A binder for this site on a DUF3617 family protein from Alphaproteobacteria had to cover a chemically mixed surface, where helices and neighbouring loops placed nonpolar side chains among polar groups. Burying the former is generally favourable, whereas burying the latter costs hydrogen bonds to water. The binder was a nanobody of 116 residues. All complexes were modelled, and the binding outcomes were predictions drawn from them, not measurements.

Target sequence: MLFTLTVLAAAGLSPPNEPLAGQLRAAIWSDLQLNTLIGNGNLLGSLWYNAGQVDAKAPDLHILDMACSNNREGHRCSFTLLRDGGPRMAFNEVAPDRLACKAQFVRREQSGEWIVKHRPPRGSGHTRTDMKCKAVSAS

Starting nanobody: QVQLQESGGGLVQAGGSLRLSCVASGRSISDLSMVWFRQAPGKERKFVAAIYKTLILYAESVKGRFTISRDNAKNTVHLQMNSLKPEDTAVYYCHSYDIKNNEHYWGKGTQVTVSS

In silico complex, binder last:
């Protein structure tokens, strides 16, 4: 039974090969760290990432179910952010343990490193992340 | 509710050093992410360095040359810039981010010019 592959294949998505998957996961981690520091548009991702930062014991964090399609800019992917141990509080807000996310990945011009695409600021600010996440229920 | 004032910019020859400071008022910086951005003419503001609690992050282009630090007693964050290059020429902005309230505060910027 190929439950995840059937859904992803209908959307034109497939799991990336392992070398690419590792590079894209690294890009996701870097963008989550950056969003924590600058607030570039993914508040749910920041809450998820920092839920263990309220005490000395961070929960295990996982990037799961990555599936991608190719486009002119690089890779457009969906993935799940999961924290073991269920929902927790971060910054007096409920930090969900499971997020469904999408992001466009592009190559950094100088190094060729894969990064999450950033979009121009709206108004007077800094760039915004293309990573968009929403909370999903764990069944 | 947070006011930020940068200082320490100026003109320097390539290979030289500058130390930028950003003084915050209105709140303690210990509760905020303190960030340096820079903007060259005609370009977007780009991340340079940030400090939040024990987390420090640098842009790849400045790693090994720039050092961010903070002095909580003076409510001040610093950017020590060594081995400056002409491509470091920009207006440098202090920024604070309050993740709890999703609020952003910006300084007015300080010019750094690196001559070749």
């Amino acid at each position: 039974m190929l439950f995840t592959l059937t859904v992803l294949a209908a959307a034109g998505l497939s799991p990336p090969n392992e070398p690419l998957a590792g590079q894209l996961r690294a890009a996701i981690w870097s963008d989550l760290q950056l969003n924590t520091l600058i607030g570039n548009g993914n508040l749910l991702g920041s809450l998820w990432y920092n839920a263990g930062q309220v005490d000395a014991k961070a929960p295990d964090l996982h990037i799961l179910d990555m599936a991608c399609s190719n486009n002119r800019e690089g890779h457009r992917c969906s993935f799940t952010l999961l924290r073991d141990g269920g929902p927790r509080m971060a910054f007096n807000e409920v930090a969900p343990d499971r997020l469904a996310c999408k992001a466009q990945f592009v190559r950094r011009e100088q190094s060729g490193e894969w990064i999450v695409k950033h979009r121009p600021p709206r108004g007077s600010g800094h760039t915004r992340t293309d990573m968009k996440c929403k909370a999903v229920s764990a069944s | 509710q947070v006011q930020l004032q940068e200082s320490g910019g100026g003109l320097v020859q390539a290979g030289g050093s500058l130390r930028l400071s950003c003084v915050a008022s209105g709140r303690s910086i210990s509760d905020l992410s303190m960030v340096w951005f820079r903007q060259a003419p005609g370009k977007e503001r780009k991340f340079v360095a940030a400090i939040y609690k024990t987390l420090i992050l640098y842009a790849e282009s400045v790693k090994g040359r720039f050092t961010i630090s903070r002095d909580n007693a003076k409510n001040t964050v610093h950017l020590q810039m060594n081995s400056l290059k002409p491509e470091d020429t920009a207006v440098y902005y202090c920024h604070s981010y309050d993740i709890k309230n999703n609020e952003h505060y910006w300084g007015k910027g300080t010019q750094v010019t690196v001559s070749s």

Residues were numbered sequentially along each chain, not by an antibody convention. Each candidate was compared with its parent sequence, the best design up to that point.

## Arginine at position 100

Once arginine was put in place of Lys100, in CDR3, the nanobody was predicted to bind much as before. The side chain kept its positive charge and traded contact with target Asn92 for contact with Phe91, apparently an even exchange. Lysine stayed.

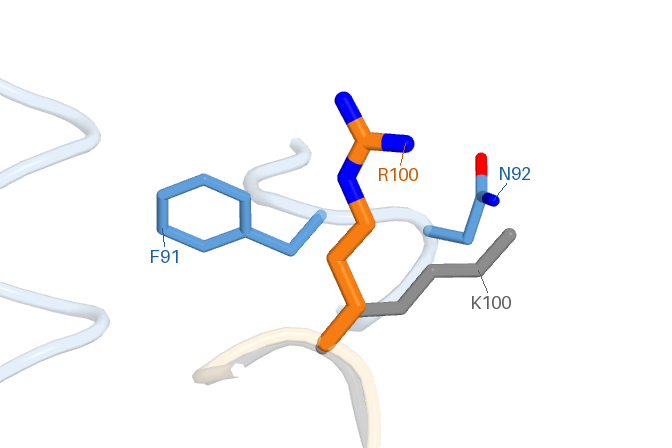
Arginine (orange) in place of binder Lys100 (gray), with target Phe91 and Asn92 in blue. The close-ups each come from a single predicted structure, whose polar contacts are dashed; the description keeps to bonds found in a majority of the models.

## Methionine at position 55

There was reason to expect that methionine in place of Leu55 made binding neither stronger nor weaker. This CDR2 residue still lay against target Leu37 and, along with binder Leu57, now reached target Gln33. The added contact brought no evident benefit, and leucine was retained.

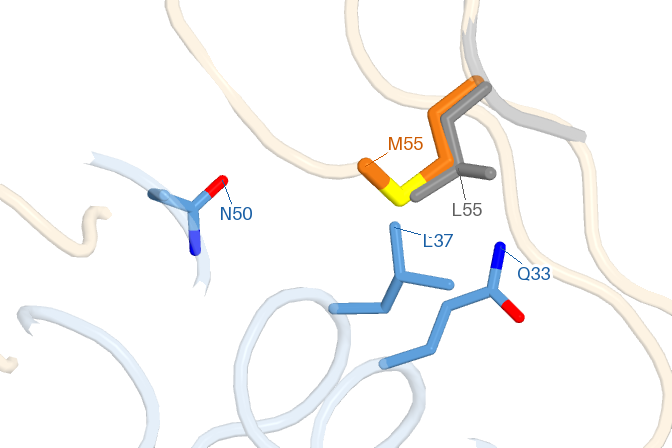
Methionine in place of binder Leu55, with target Gln33, Leu37 and Asn50.

## Aspartate at position 99

Set against the parent sequence, the candidate with aspartate in place of Ile99 was predicted to bind far more weakly. The CDR3 isoleucine had rested on target Thr36 and Phe91, but the candidate could not be positioned reliably and was discarded. Stripping water from a carboxylate beside an aromatic ring was a plausible penalty.

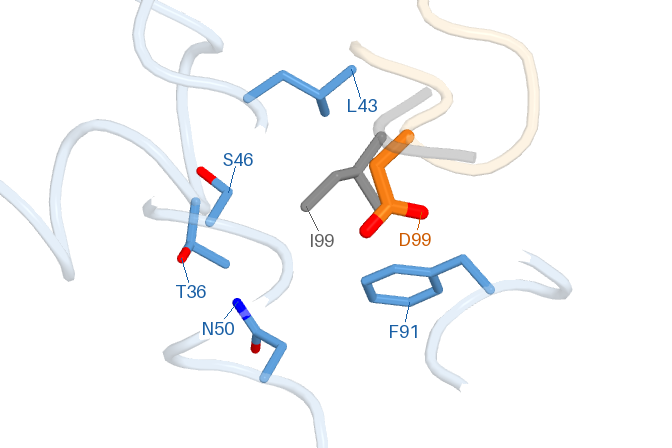
Aspartate in place of binder Ile99, superimposed on the parent pose, with target Thr36, Leu43 and Phe91.

## Phenylalanine at position 52

In comparison to the parent sequence, the binder carrying phenylalanine in place of Tyr52 showed a gain in predicted affinity. Either ring at this CDR2 position met target Thr36 and Phe91, so the contacts did not explain the benefit of removing the hydroxyl. This candidate became the parent sequence.

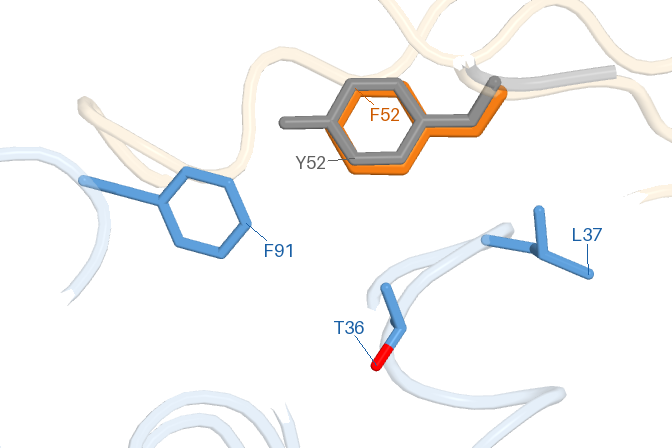
Phenylalanine in place of binder Tyr52, with target Thr36, Leu37 and Phe91.

## Arginine at position 100, with Phe52

Carrying arginine in place of Lys100, the binder was essentially unchanged in computed binding relative to the new parent sequence. Contact again shifted from target Asn92 to Phe91, and the candidate was set aside.

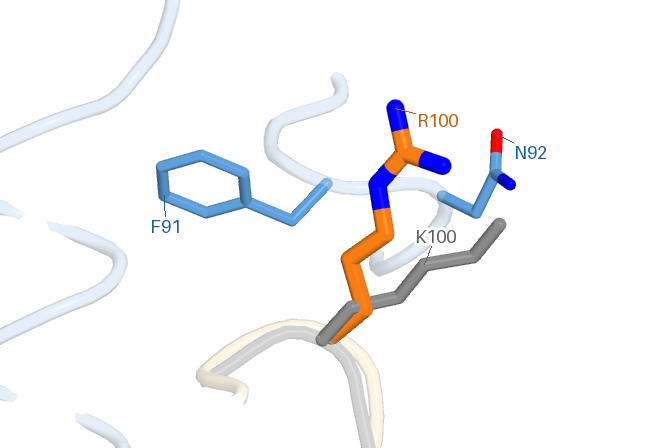
Arginine in place of binder Lys100, with target Phe91 and Asn92.

## Arginine at position 97

Arginine in place of Tyr97 was expected to weaken binding greatly. The CDR3 tyrosine had spanned target Thr36, Leu37, Ile38 and Gly39, where a helix gave way to a loop, and no dependable arrangement emerged for the candidate. A flexible, charged side chain was probably a poor substitute for a broad ring on this largely nonpolar patch. Tyrosine remained.

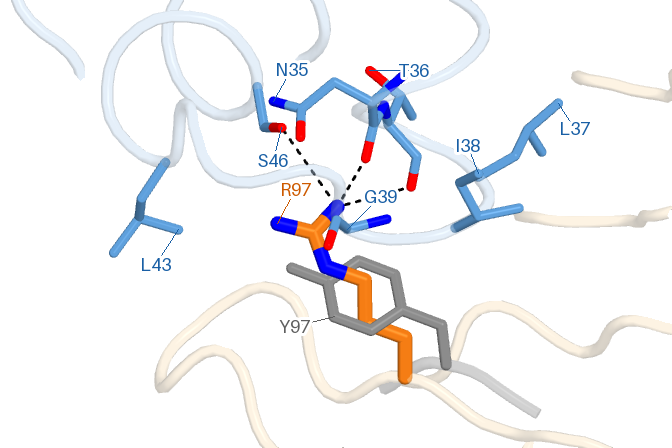
Arginine in place of binder Tyr97, with target Thr36, Leu37, Ile38 and Gly39.

## Lysine at position 52

With lysine in place of Phe52, the nanobody was predicted to bind about as well as before. The lysine left target Thr36 and Phe91 and settled against Leu37, perhaps through its methylene groups. Why this exchange cost so little was unclear from the contacts. The parent sequence kept phenylalanine.

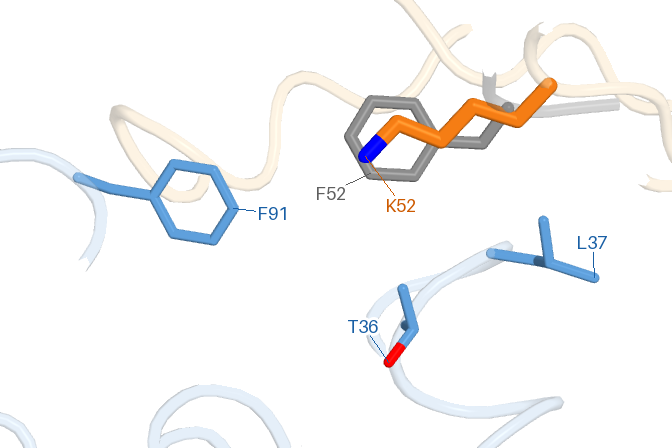
Lysine in place of binder Phe52, with target Thr36, Leu37 and Phe91.

## Histidine at position 99

There were grounds to expect that histidine in place of Ile99 made binding weaker. It preserved contact with target Thr36 and Phe91 and added a hydrogen bond to the Thr36 backbone, while binder Trp106 gained one to the backbone of target Ser124. However, binder Tyr97 lost its hold on target Thr36 and Leu37. The new bonds apparently did not repay that loss, and, as with aspartate, a more polar residue seemed unsuited to the position. Isoleucine was kept.

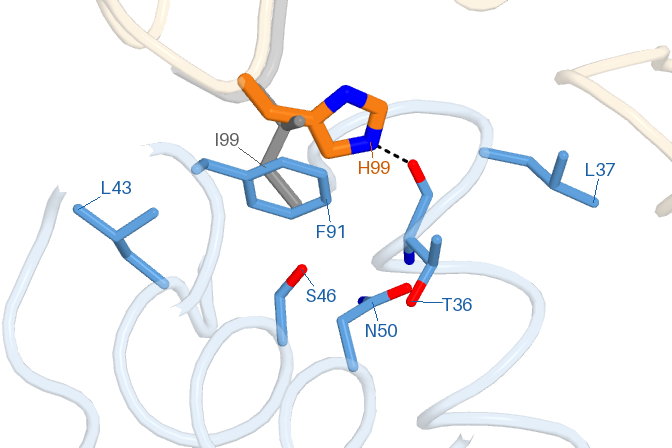
Histidine in place of binder Ile99, with target Thr36, Leu37 and Phe91.

## Alanine at position 33 and arginine at 97

The candidate with alanine in place of Ser33 and arginine in place of Tyr97 was computed to bind far more weakly than the parent sequence. The CDR1 serine had touched target Leu37 and formed a hydrogen bond to its backbone, beside the stretch covered by binder Tyr97. No trustworthy complex was obtained, and both mutations were dropped. Alanine lacks a hydroxyl, but its effect could not be judged because the arginine alone had been so damaging.

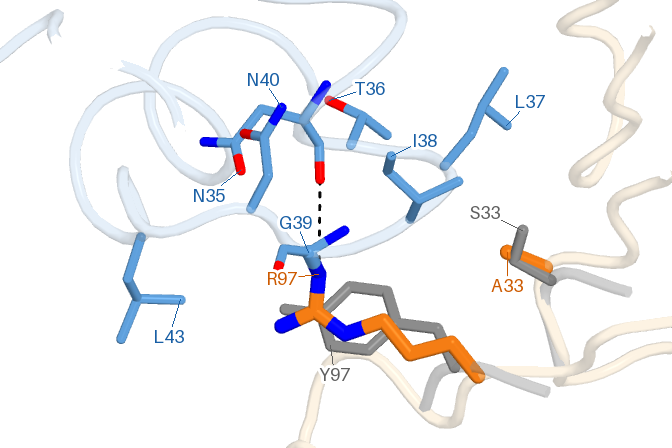
Alanine in place of binder Ser33 and arginine in place of Tyr97, with target Thr36, Leu37, Ile38 and Gly39.

## Methionine at position 57

Compared with the parent sequence, the binder carrying methionine in place of Leu57 gained predicted affinity. This CDR2 residue retained target Leu34 and Leu37 and extended to Ser30 and Gln33, suggesting that a longer, unbranched side chain followed the helix more fully. Elsewhere, binder Leu55 reached target Gln33 and binder Glu60 met target Arg108, while binder His95 left target Ile38. The mutation was carried forward.

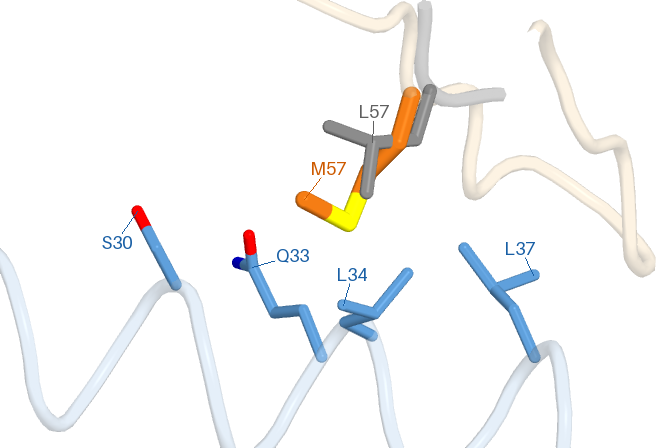
Methionine in place of binder Leu57, with target Ser30, Gln33, Leu34 and Leu37.

## Arginine at position 100 and tyrosine at 101

Carrying arginine in place of Lys100 and tyrosine in place of Asn101, the binder was improved in modelled binding. The contacts at these positions offered no explanation: lysine by now touched target Phe91, as did arginine, and neither residue at 101 engaged the target consistently. Binder Asn102 gained contact with target Leu43, while binder Ile99 and Glu60 parted from target Thr36 and Arg108, respectively. CDR3 may have shifted, but neither mutation could be credited alone. Both entered the parent sequence.

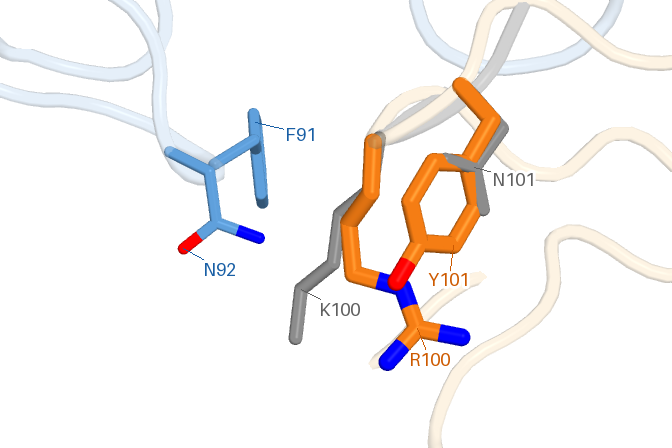
Arginine in place of binder Lys100 and tyrosine in place of Asn101, with target Phe91 and Asn92.

## Glycine at position 102

Glycine in place of Asn102 was expected to weaken binding. Contact with target Leu43 disappeared, as did the hydrogen bond from binder His104 to the backbone of target Gly39, although binder Glu60 regained target Arg108. Glycine may have loosened CDR3 as well as removing a side chain. Asparagine was retained.

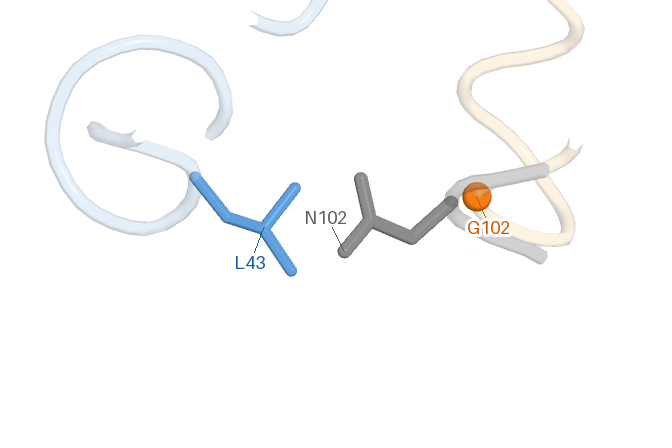
Glycine in place of binder Asn102, with target Leu43.

## Threonine at position 57

Once threonine stood in place of Met57, the nanobody was predicted to bind more loosely. Threonine merely grazed target Gln33 and Leu37 and no longer reached Ser30 or Leu34. Binder Leu55 also lost target Thr36, and binder Arg100 lost target Phe91. Together with the leucine comparison, this suggested that nonpolar reach mattered here. Methionine stayed.

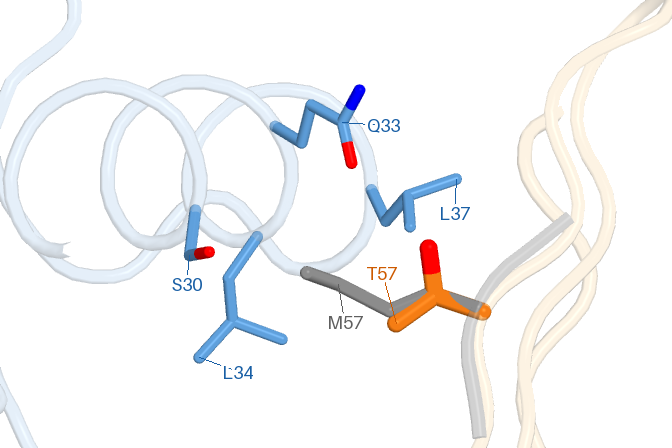
Threonine in place of binder Met57, with target Ser30, Gln33, Leu34 and Leu37.

## Arginine at position 97 and aspartate at 104

There was reason to expect that arginine in place of Tyr97, together with aspartate in place of His104, made binding much weaker. Arginine touched target Ile38 and Gly39 and hydrogen-bonded to the Thr36 backbone, but gave up Leu37. Histidine had hydrogen-bonded to target His126 and the Gly39 backbone, whereas aspartate made no lasting contact. Binder Ile99 and Asn102 also withdrew from target Leu43. The loss could not be apportioned between the mutations, and neither was kept.

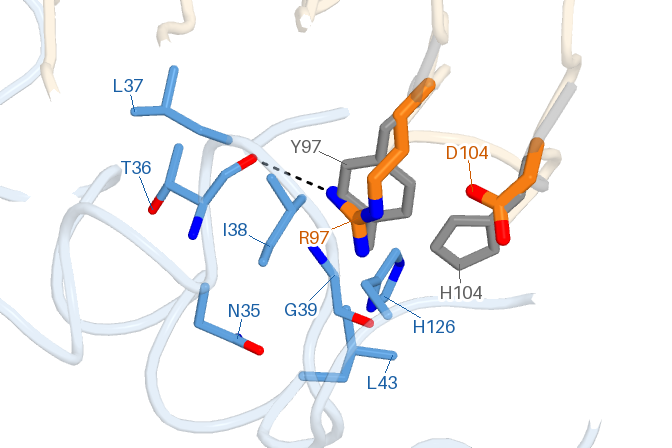
Arginine in place of binder Tyr97 and aspartate in place of His104, with target Thr36, Leu37, Ile38, Gly39 and His126.

## Leucine at position 52

Against the parent sequence, the candidate with leucine in place of Phe52 was predicted to bind far more weakly. Leucine exchanged target Thr36 and Phe91 for Leu37. Binder Leu55 lost target Thr36, while binder Glu60 and His95 regained target Arg108 and Ile38, respectively. Lysine had made the same exchange without penalty in an earlier parent sequence, so losing the ring's contacts did not by itself explain the decline. Phenylalanine was kept.

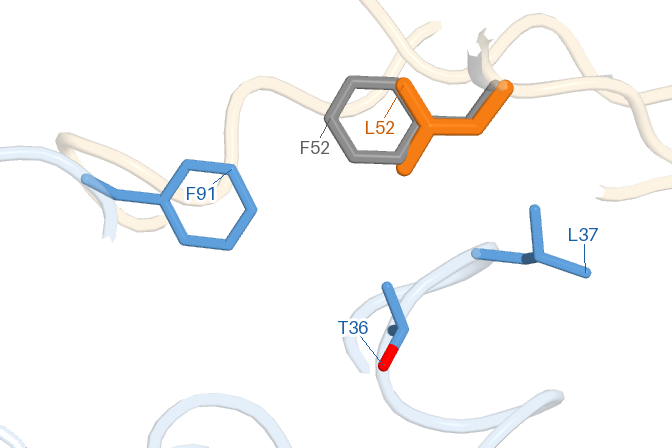
Leucine in place of binder Phe52, with target Thr36, Leu37 and Phe91.

## The resulting interface

The best design carried phenylalanine in place of Tyr52, methionine in place of Leu57, arginine in place of Lys100 and tyrosine in place of Asn101. Its interface was modelled with confidence, and its predicted binding was far better than that of the starting nanobody.

Final sequence: QVQLQESGGGLVQAGGSLRLSCVASGRSISDLSMVWFRQAPGKERKFVAAIFKTLIMYAESVKGRFTISRDNAKNTVHLQMNSLKPEDTAVYYCHSYDIRYNEHYWGKGTQVTVSS

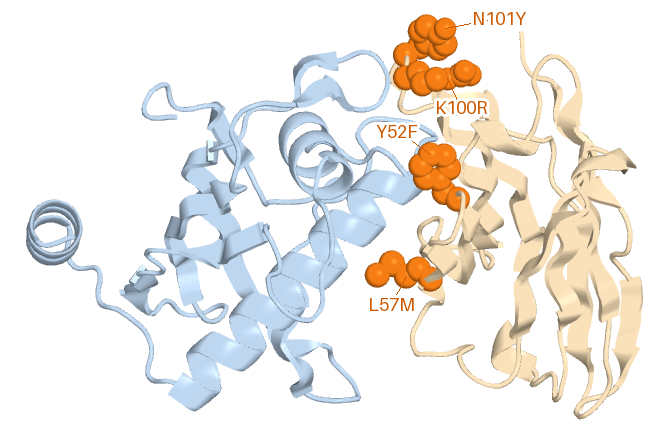
The final complex, with the target pale blue, the binder pale orange and the side chains differing from the start as orange spheres.

The predictions favoured nonpolar cover over target Leu34, Leu37 and Ile38, supplied by binder Val35, Phe37, Phe47, Ala50, Leu55, an aromatic Tyr97 and a long, flexible Met57. Around this core, binder Ser33, Arg45 and His104 hydrogen-bonded to the target backbone, though none was tested alone. Beside target Phe91, the preferred binder residues were phenylalanine at 52, where lysine was also tolerated, and nonpolar isoleucine at 99. Arg100 and Tyr101 were favoured as a pair, with Asn102 against target Leu43. The predictions argued against arginine at 97, aspartate or histidine at 99, threonine at 57, glycine at 102 and leucine at 52, and against gaining hydrogen bonds at the expense of packing over the end of the target helix.